The target is an Ecp2 effector protein-like domain-containing protein from Apiospora, with the sequence: MRLATSAIYLLGLAAAKAQKRQANNKNVSVEYGSFRNAADICDDTSWNDETIPDKSPTISDCERLRLDMENDRRTRNMMFRVKKGGFDQSNLSVVAVTSYGTCTFAFSPNPGSHINWDFSKFSVGAGDIAGILNTTIHEHDHNGRTGTSGVMRCHDKSKGHGDSDIFWKVYNPETEVHGH

The starting design is a 64-residue minibinder, with the sequence: NLIDTFERFRVTFELDGRPVRVLAVFPPGRPTATTTLRFKGRRYRADITKIGDRDFDVVVRELA

Here is the predicted structure of the unmutated complex.
């Protein structure tokens, strides 16, 4: 009886760490080190404030997501790809890429581009997401809530890829009912 | 299921002699949108006001 209590305590700690990352969309692949600096492939971007009181993500959840993305950038050179046919142009829907709690980063091809979404391949790096979240957290905090969107230019260096504009959102899909 | 309705317009303006295209997002019932930009490593604020059907007034300044 004296030793059983200690073993239970140690097992509980290991399980808690495994629960931080949200499941990604089945149309999203995660890739590591696809090329040099694959976690940092975007440059120019805009931010629009779309914060909705009581519905938008909490600042604390977006900070946790930012830290996860920065860690994945640094340690894994991580990028996300939406596979061919993974976007739905008929609904102009964004695809959820990565989340923590109330905070989701999602994107689509920029709706104003002439690109056929059915055959397009688009990607974003973990470092690019961390950068979006950093500005969102520090410049768009409304009483502990935040929500932003923008258009970002990205450069996938893989064969058959190139420059693209993406429309991105930082939002809470469980409380906010539209993709755009 | 409530749908929040933001109006979104493609707005083009000149920055450092180059055309820049943004997606201006207007809160419901508001004629003015504010967009922050990172463009060629510099930060800007664009205040975009609807002044007619698809007509916009854009005031841009560089941020520190």
């Amino acid at each position: 009886m004296r030793l059983a209590t200690s073993a239970i305590y140690l097992l509980g700690l290991a399980a808690a760490k495994a629960q931080k990352r949200q499941a990604n969309n089945k149309n999203v692949s995660v890739e590591y080190g696809s090329f040099r600096n694959a976690a940092d492939i975007c440059d120019d971007t805009s931010w629009n404030d779309e914060t909705i009181p009581d519905k938008s993500p909490t600042i604390s959840d977006c900070e946790r997501l930012r830290l996860d993305m920065e860690n994945d950038r640094r340690t894994r050179n991580m990028m996300f790809r939406v596979k061919k046919g993974g976007f739905d142009q008929s609904n102009l829907s964004v695809v959820a890429v990565t989340s923590y709690g109330t905070c989701t980063f999602a994107f689509s091809p920029n709706p104003g581009s002439h690109i056929n979404w059915d055959f397009s391949k688009f990607s974003v790096g973990a470092g690019d997401i961390a950068g979006i979240l950093n500005t969102t957290i520090h410049e768009h905090d409304h009483n502990g809530r935040t929500g932003t969107s923008g258009v970002m230019r990205c450069h996938d260096k893989s064969k058959g890829h190139g420059d693209s504009d993406i429309f991105w959102k930082v939002y809470n899909p469980e409380t906010e009912v539209h993709g755009h | 299921n409530l749908i929040d309705t933001f109006e979104r317009f493609r707005v083009t303006f000149e920055l450092d002699g180059r055309p820049v295209r943004v997606l201006a997002v207007f809160p419901p019932g508001r004629p003015t949108a504010t967009t922050t930009l990172r463009f060629k490593g510099r930060r800007y604020r664009a205040d975009i006001t609807k002044i007619g059907d698809r007509d916009f007034d854009v005031v841009v300044r560089e941020l520190a």

The site centres on the target strand from Asp43 to Asp49 and the following loop, which carries Glu50 and Ile52. The binder's third strand pairs with it backbone to backbone, binder Thr36 with target Trp47 and binder Arg38 with target Thr45. Its first two strands reach target Asn48, Glu50, Gly112 and Phe167.

All structures and binding outcomes here come from computation, not from experiment. Each variant is built on, and compared with, the best design so far, called the baseline.

## Variant 1: T34H

Binder Thr34, in the third strand, only grazes target Trp47 and Asn48. Changing it to histidine is predicted to weaken binding, and no reliable pose emerges. The bulkier ring may fit poorly beside the paired strands, though such faint contacts explain little.

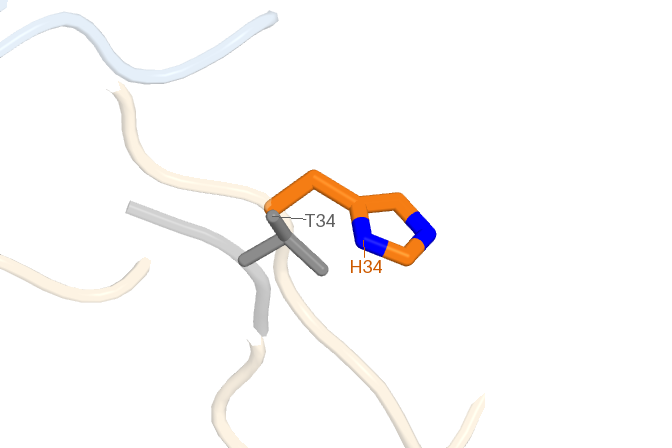
T34H, with the old side chain gray and the new one orange; target residues, blue in close-ups, are here too distant to draw. In every panel, a dashed line is a polar contact in that particular model; the description keeps to bonds found in a majority of the models.

## Variant 2: D4T, V25L, T35S

Binder Asp4 rests against target Ile52, binder Val25 against target Asn48 and Glu50, and binder Thr35 hydrogen-bonds to that same Asn48. The variant is a far poorer predicted binder and cannot be placed with confidence. Leucine may crowd the surface around target Asn48, but its effect is not isolated.

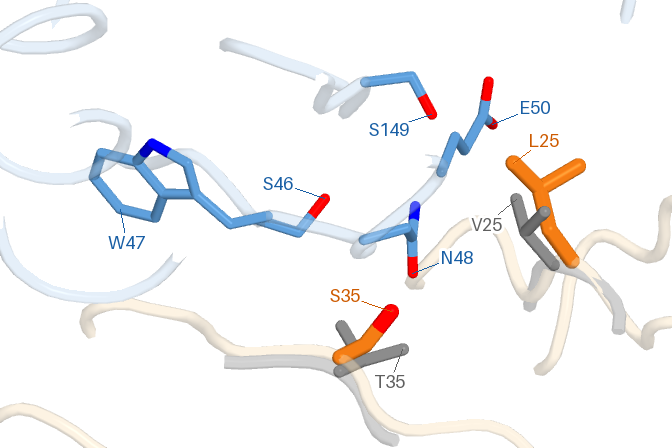
V25L and T35S, laid onto the baseline pose near target Trp47, Asn48 and Glu50.

## Variant 3: I3L, R8D, I48V

Binder Arg8 forms a salt bridge with target Glu50, while binder Ile3 and Ile48 make no lasting contact. These changes are predicted to weaken binding greatly, leaving the pose uncertain. Aspartate probably turns attraction to Glu50 into repulsion.

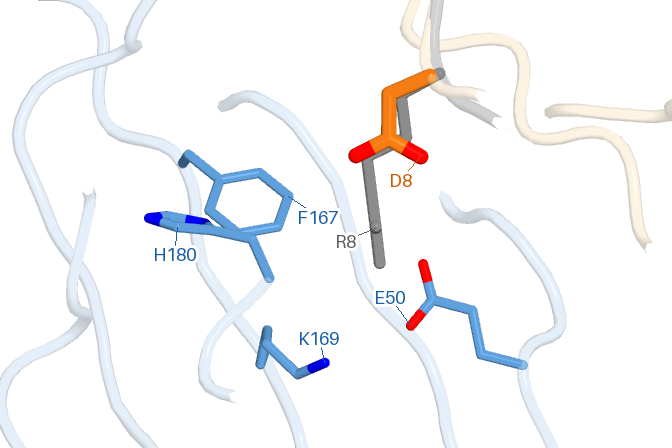
R8D, laid onto the baseline pose near target Glu50, Phe167 and Lys169.

## Variant 4: T35W, L37S, R38S

In the binder's pairing strand, Thr35 hydrogen-bonds to target Asn48 and Leu37 lies against target Ser46. Binder Arg38 covers target Thr45 and Trp47 and bonds to the backbone of target Asp43. Predicted binding is much weaker, with no dependable pose. The serines likely remove packing that supports the strand pair, and tryptophan may be too large for threonine's place.

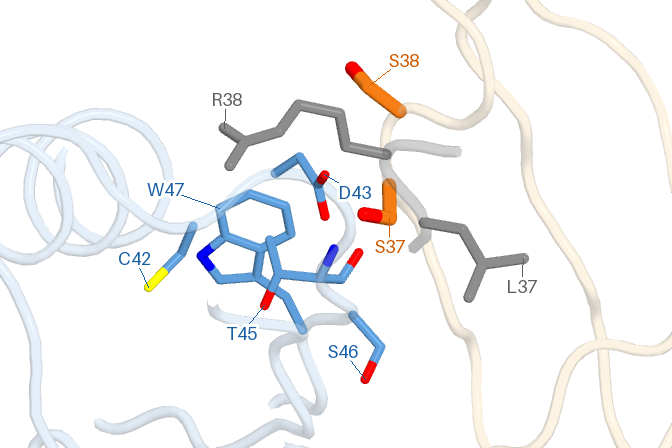
R38S and L37S, laid onto the baseline pose near target Thr45, Ser46 and Trp47.

## Variant 5: T5E, V25A, K40R

Binder Thr5 has no steady partner, binder Val25 sits against target Asn48 and Glu50, and the backbone of binder Lys40 bonds to target Asp44. The result is a better predicted binder and becomes the baseline. Ala25 and Arg40 keep their predecessors' contacts, Glu5 remains free, and binder Arg8 gains a hydrogen bond to target Ser149. The smaller alanine may let the sheet settle closer, although any of the three changes could contribute.

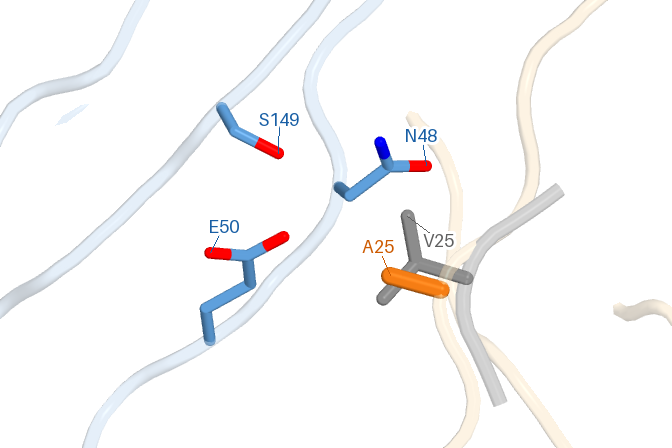
V25A, with target Asn48, Glu50 and Ser149.

## Variant 6: F6M, R8N, L37F

Binder Phe6 lies across target Glu50 and Ile52, binder Arg8 bonds to target Glu50 and Ser149, and binder Leu37 meets target Ser46. Replacing all three is predicted to weaken binding sharply, and no convincing complex forms. Neutral asparagine cannot keep the salt bridge, and flexible methionine may cover the target loop less well than a ring.

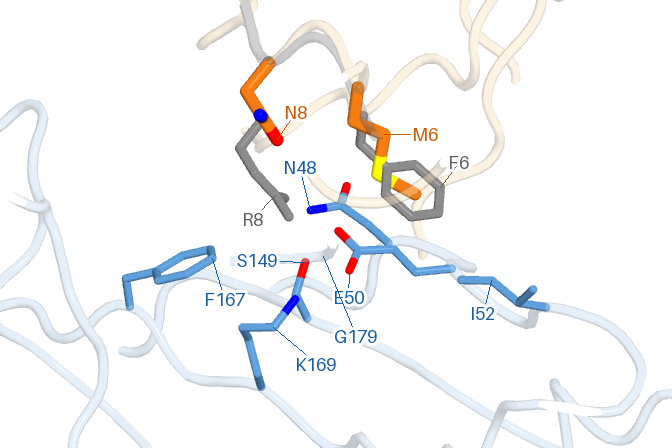
R8N and F6M, laid onto the baseline pose near target Glu50, Ile52 and Ser149.

## Variant 7: L2D

Binder Leu2, in the N-terminal loop, has no persistent contact with the target. Aspartate here gives a poorer predicted binder. It makes no steady contact either, so contacts do not explain the loss; extra negative charge may be unwelcome near a site rich in acidic residues.

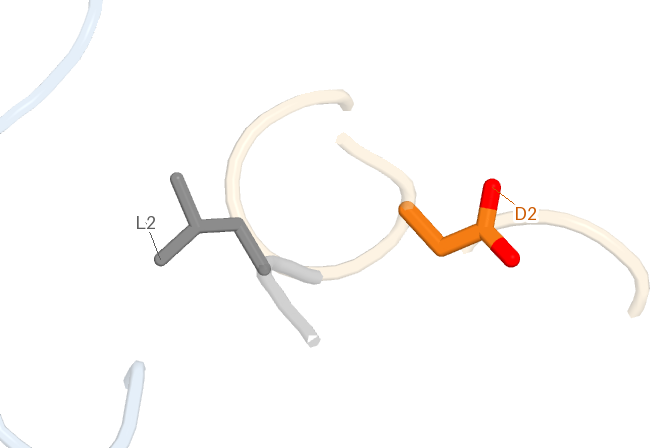
L2D, with the old binder laid onto the new pose and no target residue near enough to draw.

## Variant 8: R8N, L23V, T35S

Binder Arg8 engages target Glu50 and Ser149. Binder Leu23 touches target Pro111 and Phe167, and both its backbone and binder Thr35 bond to target Asn48. Predicted binding weakens greatly, and the pose is unresolved. The missing Arg8 charge is a likely cause, perhaps compounded by altered geometry around Asn48.

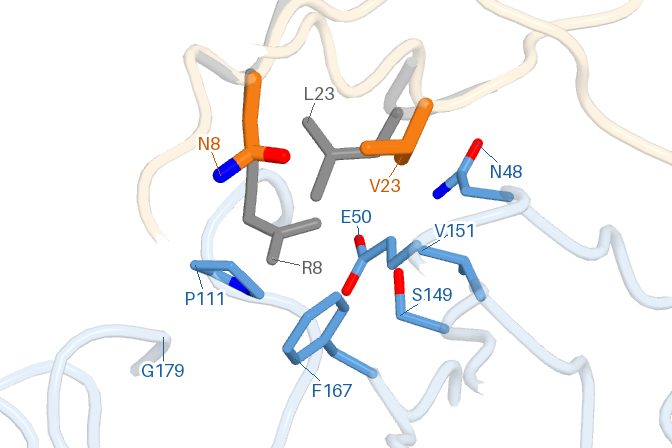
R8N and L23V, laid onto the baseline pose near target Asn48, Glu50, Pro111 and Phe167.

## Variant 9: R10L, A24Y, F39R

Binder Arg10 leans on target Gly112, while binder Ala24 and Phe39 merely brush target Asn48 and Asp44, respectively. This is a much poorer predicted binder, without a trustworthy pose. Since positions 24 and 39 hardly meet the target, added bulk and charge there may instead disturb the binder's own fold.

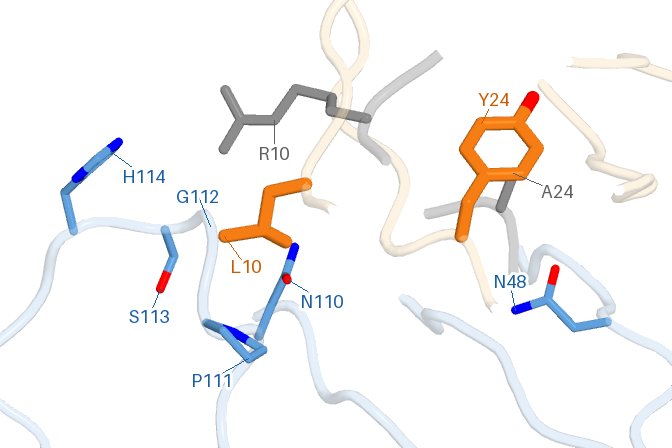
R10L and A24Y, with target Asn48, Pro111 and Gly112.

## Variant 10: R40P

Binder Arg40, just past the pairing strand, hydrogen-bonds through its backbone to target Asp44. This single change is predicted to weaken binding severely, and the binder finds no reliable position. Proline lacks the amide hydrogen that both lysine and arginine offer and restricts the backbone, so it probably breaks that bond or bends the loop.

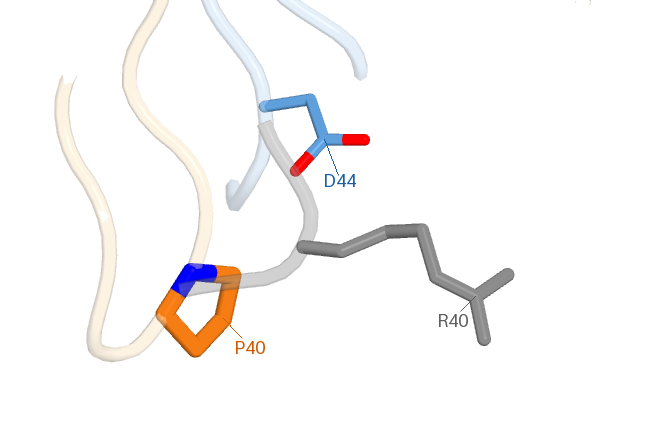
R40P, laid onto the baseline pose beside target Asp44.

## Variant 11: R8H, L37K, F39Y

Binder Arg8 holds target Glu50 and Ser149, binder Leu37 contacts target Ser46, and binder Phe39 skims target Asp44. The variant is a poorer predicted binder. It adopts a different pose, in which His8 only grazes target Asn110 and Val151 and Tyr39 has no steady partner. Lys37 forms a salt bridge with target Asp43 and touches target Asp44, but lies near the like-charged target Arg153. The new bridge apparently does not repay the lost contacts.

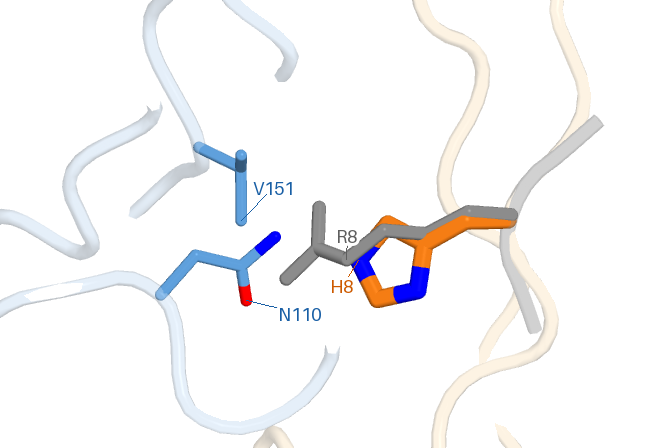
R8H, with the old binder laid onto the new pose near target Asn110 and Val151.

## Variant 12: D4E, L23I, R45W

Binder Asp4 lightly touches target His178 and Gly179, binder Leu23 rests on target Pro111 and Phe167, and binder Arg45 has no stable contact. Together the changes are predicted to weaken binding greatly. Glu4 gains a salt bridge with target Lys55, Ile23 trades Pro111 for target Val151, and Trp45 stays unengaged. Binder Arg10 now meets Pro111, while binder Arg8 loses target Ser149. Isoleucine's branch near the backbone may fit badly, but these modest shifts do not account for so large a loss.

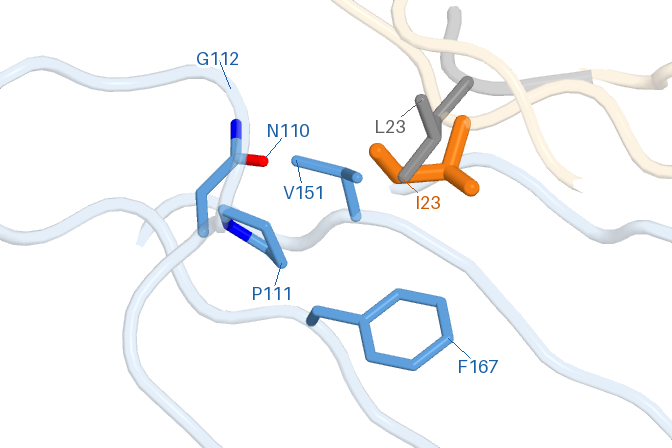
L23I, with target Pro111, Val151 and Phe167.

## Variant 13: F6R, R8H, R38H

Binder Phe6 and Arg8 both engage target Glu50, and binder Arg38 lies along target Thr45 and Trp47. A far poorer predicted binder results, with no well-defined pose. Histidine is shorter than arginine and mostly neutral, so the variant probably loosens both ends of the site at once.

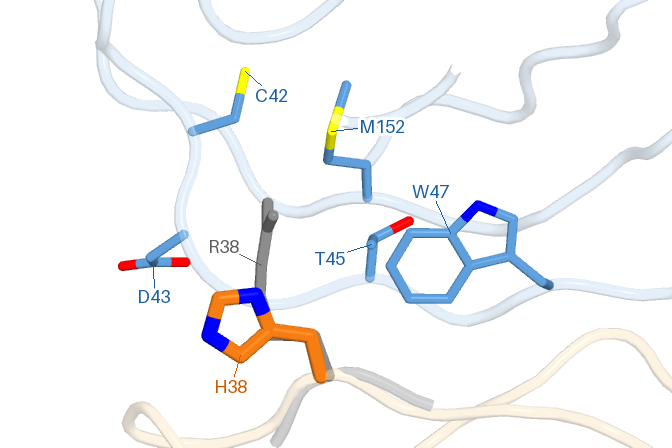
R38H, with target Asp43, Thr45 and Trp47.

## Variant 14: F6M, A25G, L37Y

Binder Phe6 covers target Glu50 and Ile52, binder Ala25 meets target Asn48 and Glu50, and binder Leu37 abuts target Ser46. Predicted binding is far weaker and the placement uncertain. Glycine may remove useful packing and destabilize its strand, while tyrosine may crowd Ser46.

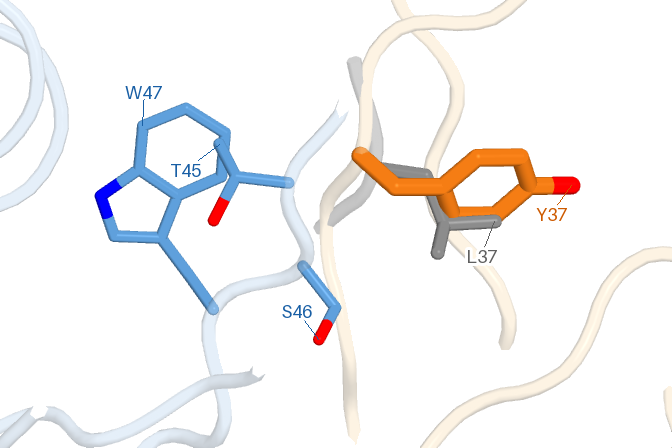
L37Y, laid onto the baseline pose near target Thr45, Ser46 and Trp47.

## Variant 15: R10E, L23V, R38E

Binder Arg10 touches target Gly112, binder Leu23 touches target Pro111 and Phe167, and binder Arg38 reaches target Asp43, Thr45 and Trp47. The combination is predicted to weaken binding markedly and yields no credible pose. The two charge reversals plausibly repel the acidic site, especially near target Asp43 and Asp44.

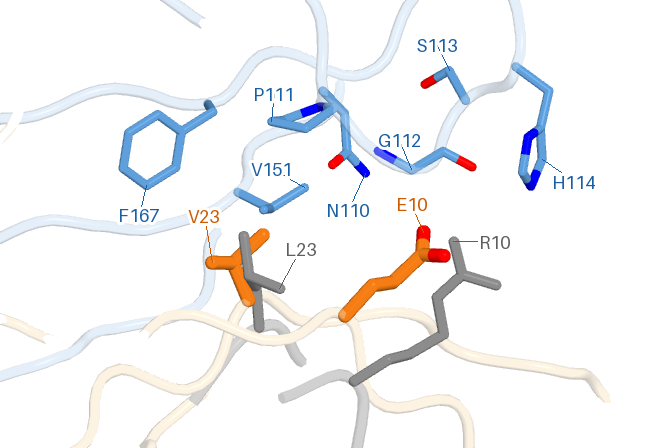
L23V and R10E, with target Pro111, Gly112 and Phe167.

## Variant 16: P28R

Binder Pro28 lies in the loop between the second and third strands, with no steady target contact. Arginine here makes a far better predicted binder, which becomes the baseline. Arg28 has no lasting partner either; elsewhere, binder Asp4 settles against target Val177 and binder Arg8 loses its bond to target Ser149. The contacts leave the gain unexplained, though a freer loop or long-range attraction to the acidic site might contribute.

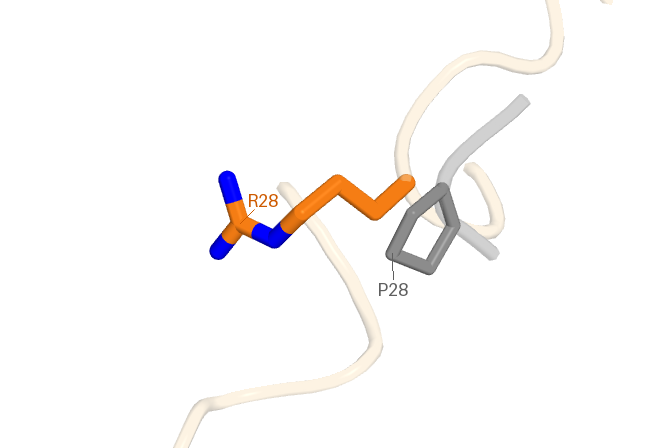
P28R, with no target residue close enough to draw.

## Variant 17: I3Y, F6N, A25E

Binder Ile3 just reaches target Val177, binder Phe6 covers target Glu50 and Ile52, and binder Ala25 sits against target Asn48 and Glu50. These changes are predicted to weaken binding greatly, and no pose is reliable. Glu25 would put bulk and negative charge beside Glu50, while Asn6 likely gives up the ring's packing.

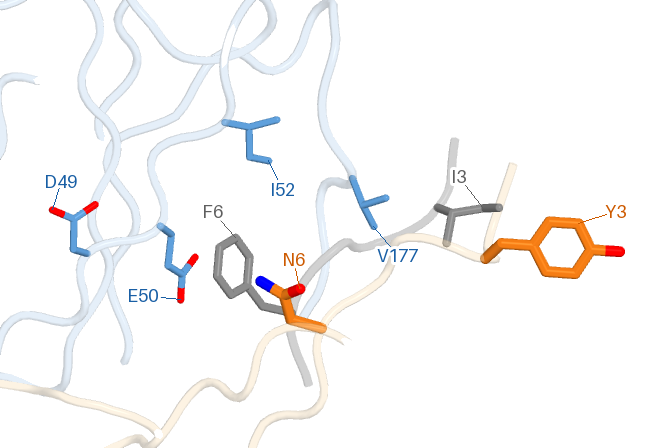
I3Y and F6N, laid onto the baseline pose near target Glu50, Ile52 and Val177.

## Variant 18: I3R, V22I, L23A

Binder Ile3 and Val22 graze target Val177 and Ser46, respectively, and binder Leu23 lies on target Pro111 and Phe167. The changes are predicted to strengthen binding and are kept. Ala23 retains Phe167 and the backbone bond to target Asn48, while binder Arg10 takes over Pro111. Arg3 and Ile22 make only glancing contacts. A small residue at position 23 may allow a closer approach, but the added charge of Arg3 or the larger Ile22 could also matter.

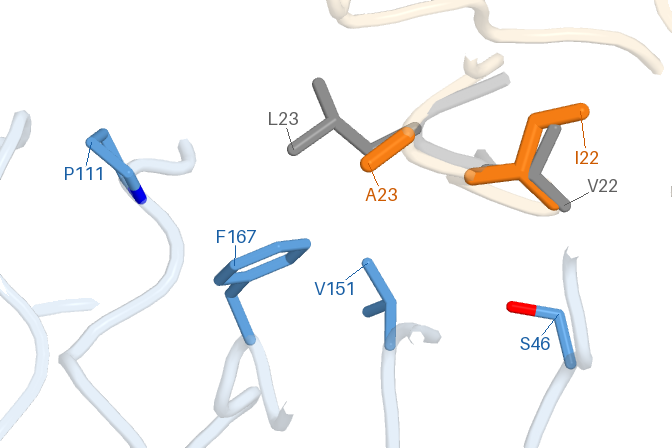
L23A and V22I, with target Ser46, Pro111, Val151 and Phe167.

## The resulting design and the target's preferences

Variant 18 is the best design overall and a far better predicted binder than the start. It carries I3R, T5E, V22I, L23A, V25A, P28R and K40R, giving the sequence: NLRDEFERFRVTFELDGRPVRIAAAFPRGRPTATTTLRFRGRRYRADITKIGDRDFDVVVRELA

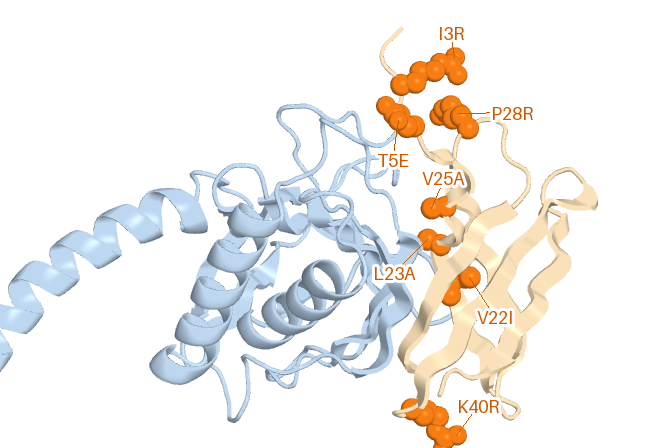
The whole final complex, with the target pale blue, the binder pale orange and side chains that differ from the start as orange spheres.

Its confidently modelled interface preserves the strand pairing. At the edges, binder Glu5, Arg21 and Arg43 form salt bridges with target Lys55, Asp165 and Glu139, respectively.

The predictions favor a binder whose backbone at positions 36 and 38 pairs with target Trp47 and Thr45, with further backbone bonds from position 23 to target Asn48 and from position 40 to target Asp44. Along the pairing strand they favor threonine at 35 to bond with target Asn48, leucine at 37 against target Ser46, and a long arginine at 38 over target Trp47. Target Glu50 is best met by arginine at binder position 8 and phenylalanine at 6, which also covers target Ile52. Alanine appears to suit binder positions 23 and 25. Most of these side-chain preferences are inferred from combined changes and remain tentative.

Single changes give firmer evidence: the predictions favor arginine over proline at binder position 28, and disfavor proline at 40, histidine at 34 and aspartate at 2. Less directly, they argue against acidic residues at 8, 25 or 38, glycine or bulk at 25, and valine or isoleucine at 23.